# A nanobody against an Endozoicomonas plasmid mobilization protein

A helical tyrosine, flanked by aliphatic side chains, was the landmark of the site on this target, a plasmid mobilization protein from Endozoicomonas (possibly a single domain of it). All structures and outcomes here were computed, with each verdict resting on a predicted interface score and none on an experiment.

Target sequence: MESIKKTQIKIRVSIEKKAEIKATAEALNSSMSEFILAKVDHTELPRPMSDFEREQLRLISEIGNRLNILVKKVNNNSRPDDVYLQIVIEAVDEFIRYVINRDQ

Starting nanobody (VHH): QVKLEESGGGLVQAGGSLRLSCAASGRTSSIFSMGWFRQTPGKERELVAAILWIVGFPHYADSVKGRFTISRDNAKSTVYLQMNSLKPEDTAVYYCAALDGDTGELYWGPGTQVTVSS

Here is the predicted structure of the unmutated complex.
Amino acid sequence: MESIKKTQIKIRVSIEKKAEIKATAEALNSSMSEFILAKVDHTELPRPMSDFEREQLRLISEIGNRLNILVKKVNNNSRPDDVYLQIVIEAVDEFIRYVINRDQ
Amino acid sequence: QVKLEESGGGLVQAGGSLRLSCAASGRTSSIFSMGWFRQTPGKERELVAAILWIVGFPHYADSVKGRFTISRDNAKSTVYLQMNSLKPEDTAVYYCAALDGDTGELYWGPGTQVTVSS
């Protein structure tokens, strides 16, 4: 990264506000200073990905890969009912949207 | 290579409930999706519900949302359709279907009659 000499800023805050800042920074695996600067810069700190989230991303990748293989086979051979394949594509899209949106 | 066996159909009064089951046997490890379609005489077969097998994520036709629930049992390679608040319009032959993700083959069960009397 960069080796810039650092200076400091001192501010007074309520006990309650300091506790809030500290708790939020700890939840983000971050220092209070790092958290405050991220807010000033309008930058989001990354949060740790849970085991559940990691597994969901793996499942999305697996479903997408399997669907791609299925679509190629249908295009190259006798087809299943086009209606059912369209339904499955819609269901996969709904699942992906469900996973993406549940964290908001 | 996949054989589907359906059960649970029958006669029920309007407002009642039925649970359909469909057990898959044979080469089931490559199933991508299973689901239910229904057909009335003189009409085309229509989707009722489908489930993405490895994640258990359901998809429903608008006409059954809130009344029907599709679910799966991985260990038994079995899909279920819980049908609640049944209406005479739900009267049809219900077909289980499975989509093989390795071959693209679509397998159908023999169908089970559901009759809802008013």

Numbering runs sequentially along each chain and follows no antibody scheme. Every swap was made in the nanobody, starting from the baseline, meaning the best design up to that point.

## Tyr84 and the Phe95 patch

Round 1 was S33G/G104F. In CDR1, Ser33 hydrogen-bonded to target Tyr84, while CDR3's Gly104 grazed target Leu70 and Pro80. The pair was far inferior by the score and gave no reliable binding geometry. Either the missing hydroxyl or the added ring could have been responsible.

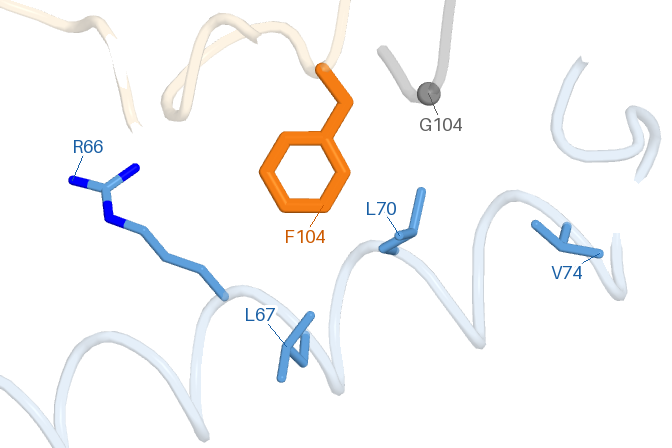
G104F near target Arg66, Leu67, Leu70 and Val74, with the old side chain gray, the new one orange and target residues blue, as in all the close-ups. Here and below, any dashes link polar atoms that lie close in one sampled model; the discussion ignores those that don't recur across predictions.

In round 2, F57D replaced a CDR2 ring that lay against target Glu94, Phe95 and Tyr98. Predicted affinity was lower, and the complex could not be modelled with confidence. Aspartate probably gave up aromatic packing while bringing a negative charge close to Glu94.

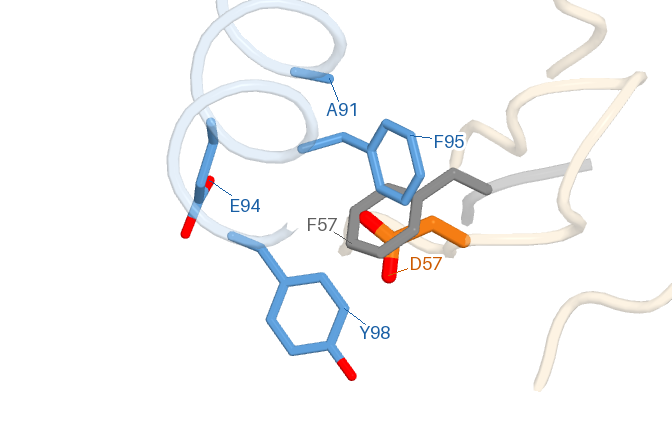
F57D with target Ala91, Glu94, Phe95 and Tyr98.

## The Ala91 and Val92 surface

Round 3 combined I31T/L52F. CDR1's Ile31 had no consistent partner, and CDR2's Leu52 rested on target Ala91 and Val92. The combination was predicted to be very damaging, with the placement left uncertain. Phenylalanine may have been too bulky there, although the threonine could also have contributed.

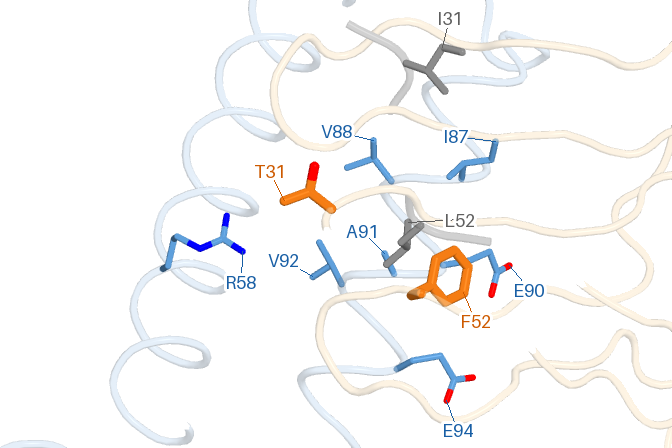
I31T/L52F with target Ile87, Val88, Ala91 and Val92 among the residues drawn.

Round 4 changed the same leucine alone, with L52V. This design was inferior by the score and had no dependable pose. Valine is shorter and branches nearer the backbone, so it may have fitted the Ala91 and Val92 surface less well.

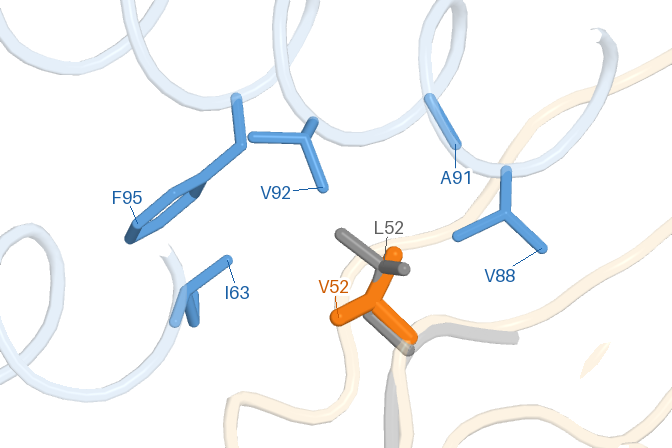
L52V with target Ile63, Val88, Ala91, Val92 and Phe95.

## CDR1 and CDR3 around Lys73 and Tyr84

I31D/T103R, in round 5, put charges at Ile31 and at CDR3's Thr103, which only brushed target Lys73. Predicted affinity was much lower, and no clear arrangement emerged. Arginine may have been repelled by Lys73, but its effect was not separated from that of the aspartate.

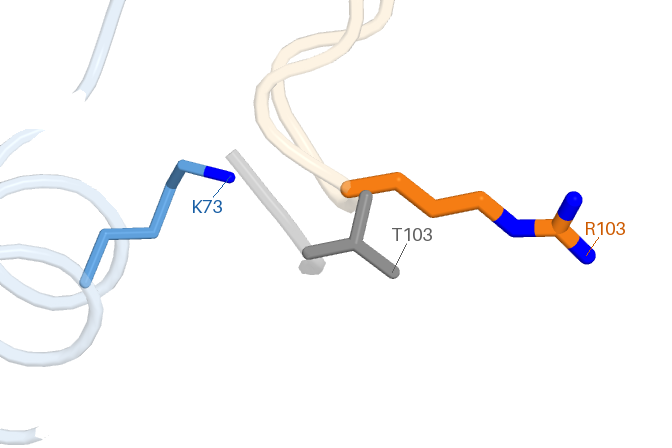
T103R beside target Lys73.

Round 6 tested G104D, at the glycine that skimmed target Leu70 and Pro80. The swap was predicted to be damaging and left the docking unresolved. Such light contacts explained little; the loop may have needed glycine's flexibility or lacked room for a side chain.

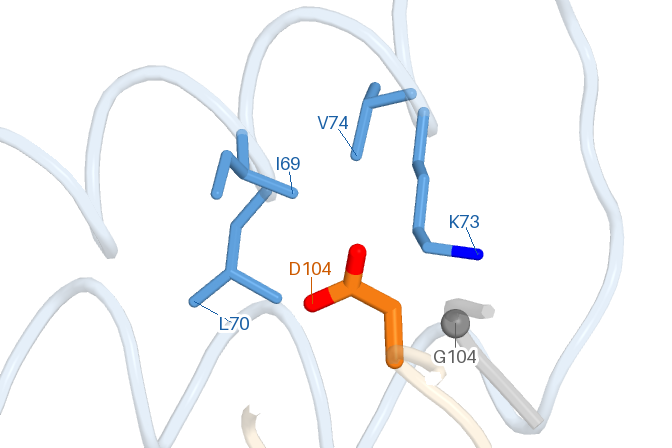
G104D with target Ile69, Leu70, Lys73 and Val74.

In round 7, S33A removed just the hydroxyl from the serine bonded to target Tyr84. Predicted affinity was lower, again without a trustworthy pose. Alanine is close to serine in size, which suggested that the hydrogen bond itself mattered.

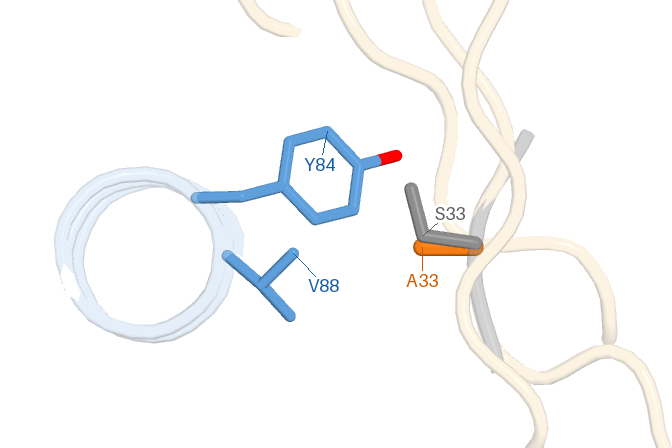
S33A with target Tyr84 and Val88.

Round 8 paired I31S/A97Q, altering the unpartnered Ile31 and a CDR3 alanine at the fringe of target Tyr84. The result was far inferior by the score and could not be placed reliably. Glutamine may have crowded the tyrosine. However, all three designs that changed Ile31 fared very poorly, so an indirect role for that residue remained possible.

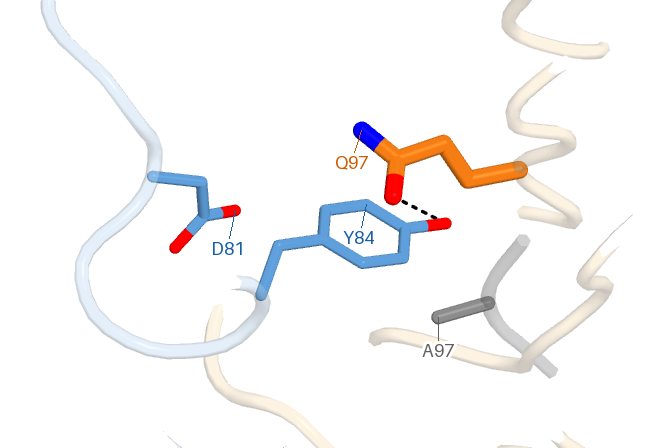
A97Q with target Asp81 and Tyr84.

## The rim, from Arg66 to Tyr98

Round 9 enlarged the ring lying on target Glu94, Phe95 and Tyr98, with F57W. The swap was predicted to be advantageous and became the baseline. Trp57 kept those partners and also reached Ala91. Elsewhere, the backbones of nanobody Met34 and Gly35 gained hydrogen bonds to target Tyr84, and nanobody Ala50 packed against it. Taken with F57D, this suggested that the patch favored a broad aromatic surface, which may also have adjusted how the whole nanobody sat.

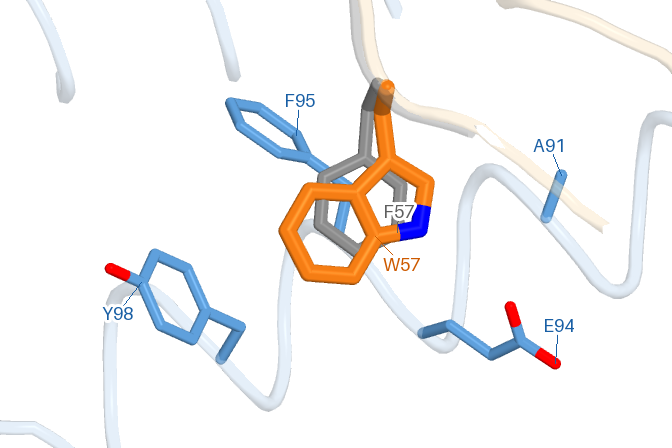
F57W with target Ala91, Glu94, Phe95 and Tyr98.

Round 10 made two CDR3 swaps, D102N/L106F. Asp102 had formed a backbone hydrogen bond with target Lys73, and Leu106 had leaned on target Asp81 and Tyr84. Predicted affinity was much lower, with no convincing model of the complex. Losing a negative charge near the lysine and crowding the tyrosine were both plausible causes.

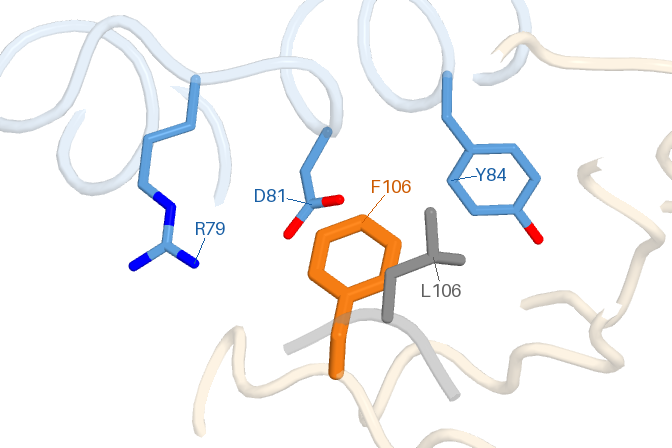
L106F with target Arg79, Asp81 and Tyr84.

Round 11 brought V55E/D100W. CDR2's Val55 had packed against target Leu59, Ile63 and Phe95, whereas CDR3's Asp100 made only slight contact with target Leu70. The pair was far superior by the score, and both swaps joined F57W in the baseline.

Glu55 no longer met Leu59 but retained Ile63 and Phe95, and it formed a salt bridge with target Arg66. Trp100 still only grazed Leu70. Nanobody Phe32 gained a backbone hydrogen bond to Arg66, and nanobody His59 packed against target Glu94. Around target Tyr84, the Met34 hydrogen bond and the packing by Ser33 and Ala50 were lost. Glutamate seemed well suited, with methylenes for the hydrophobic neighbors and a carboxylate for the arginine, but neither swap was tested alone and the gain belonged to the pair.

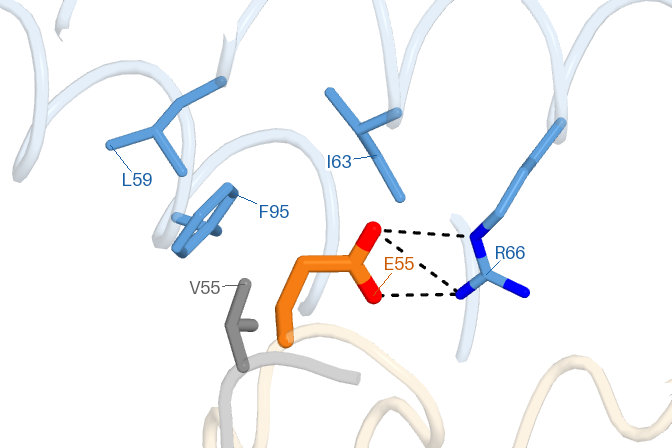
V55E with target Leu59, Ile63, Arg66 and Phe95.

In round 12, H59K replaced a CDR2 histidine that touched target Ala91 and Glu94 and hydrogen-bonded to the latter. The swap was predicted to be tolerated, scoring about the same, and was not carried forward. Lys59 lay along target Ile87, Glu90 and Ala91 and made salt bridges to Glu90 and Glu94, while nanobody Trp57 regained contact with Ala91. The cost of desolvating and ordering a flexible lysine may have offset the new ion pairs.

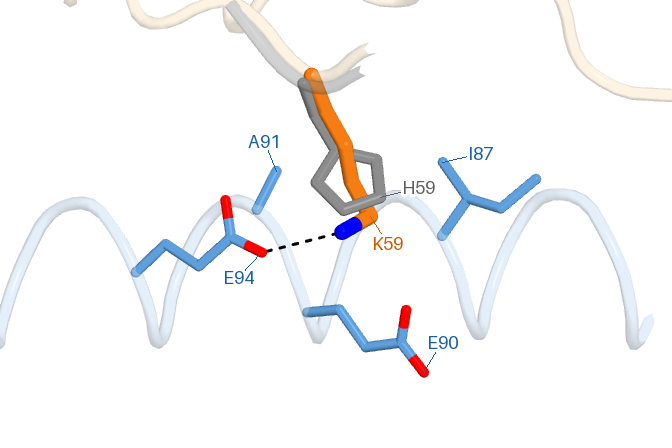
H59K with target Ile87, Glu90, Ala91 and Glu94.

## The center of the site and the Leu70 flank

Round 13 tried L52I on the leucine that by then touched target Phe95 as well as Ala91 and Val92. Predicted affinity was much lower, and the pose was indeterminate. Isoleucine matches leucine in size but, like valine, branches at the beta carbon. Shape therefore appeared to matter here beyond hydrophobicity alone.

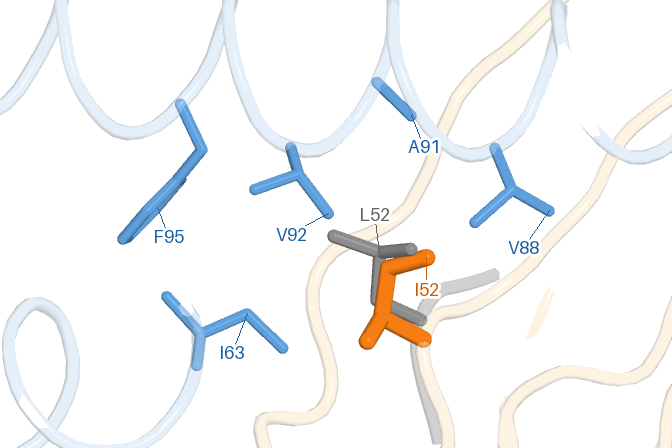
L52I with target Ile63, Val88, Ala91, Val92 and Phe95.

G35R/A97S followed in round 14. CDR1's Gly35 lightly touched target Tyr84, and Ala97 now packed against it. Together the swaps were predicted to be very damaging, and no credible pose was found. Arginine may have filled space the tyrosine needed, or serine may have weakened its nonpolar surroundings.

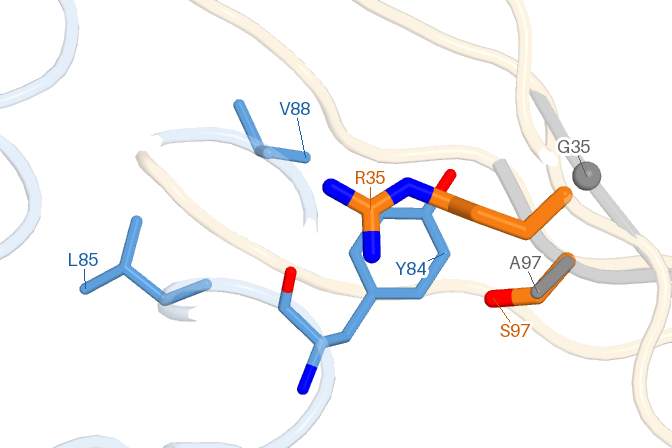
G35R/A97S laid onto the earlier design's pose, with target Tyr84, Leu85 and Val88.

Round 15, S33R/G35D, changed both the serine bonded to target Tyr84 and the nearby glycine. It was far inferior by the score, with no secure placement. Both residues became larger and charged, which probably suited the close quarters around the ring poorly, though their shares of the loss were unknown.

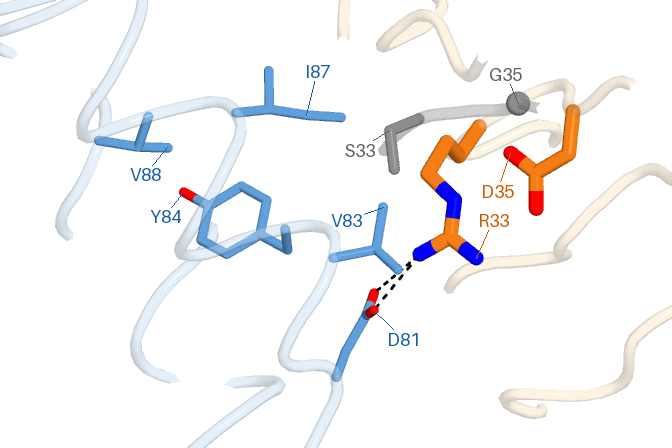
S33R/G35D with target Asp81, Val83, Tyr84, Ile87 and Val88.

Round 16 introduced M34Y/G104W. CDR1's Met34 had marginal contact with target Tyr84, as Gly104 did with target Leu70, Lys73 and Val74. Predicted affinity was much lower, and the binding mode stayed uncertain. Position 34 usually points into a nanobody's core, so tyrosine may have disturbed the fold, while tryptophan may have strained a loop that needed glycine.

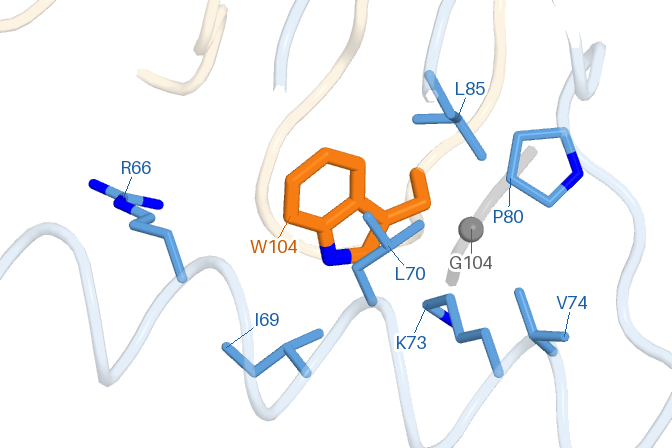
G104W with target Leu70, Lys73, Val74 and Pro80 among the residues drawn.

## The whole interface

The best design was the round 11 baseline, carrying V55E/F57W/D100W. It was far superior to the starting nanobody by the score, although its predicted interface was only moderately confident.

Final sequence: QVKLEESGGGLVQAGGSLRLSCAASGRTSSIFSMGWFRQTPGKERELVAAILWIEGWPHYADSVKGRFTISRDNAKSTVYLQMNSLKPEDTAVYYCAALWGDTGELYWGPGTQVTVSS

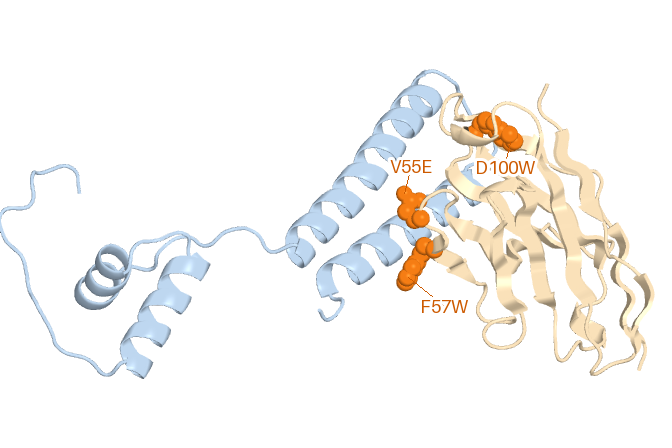
The final complex, with the target pale blue, the nanobody pale orange and the side chains that differ from the start as orange spheres.

At the center, the predictions favored enclosing target Tyr84 with the nanobody's Ser33 hydroxyl, small residues at 35 and 97, and the hydrophobic Phe37, Leu99 and Leu106. Nanobody Phe32 covered target Leu67, Leu70, Val88 and Val92, and Leu47 met target Ile87, but Phe32, Phe37, Leu47 and Leu99 were never varied. Against target Ala91, Val92 and Phe95, leucine was the preferred residue at 52.

At the rim, the predictions favored tryptophan at 57 over target Glu94, Phe95 and Tyr98, and accepted histidine or lysine at 59 beside Glu94. They also favored glutamate at 55, facing target Arg66, in combination with tryptophan at 100.

The changes to avoid, by these predictions, were beta-branched residues at 52, aspartate at 57, loss of the Ser33 hydroxyl and replacement of Gly104. Added bulk or charge around target Tyr84 and polar replacements for nanobody Ile31 also looked unfavorable, although that evidence came only from paired swaps.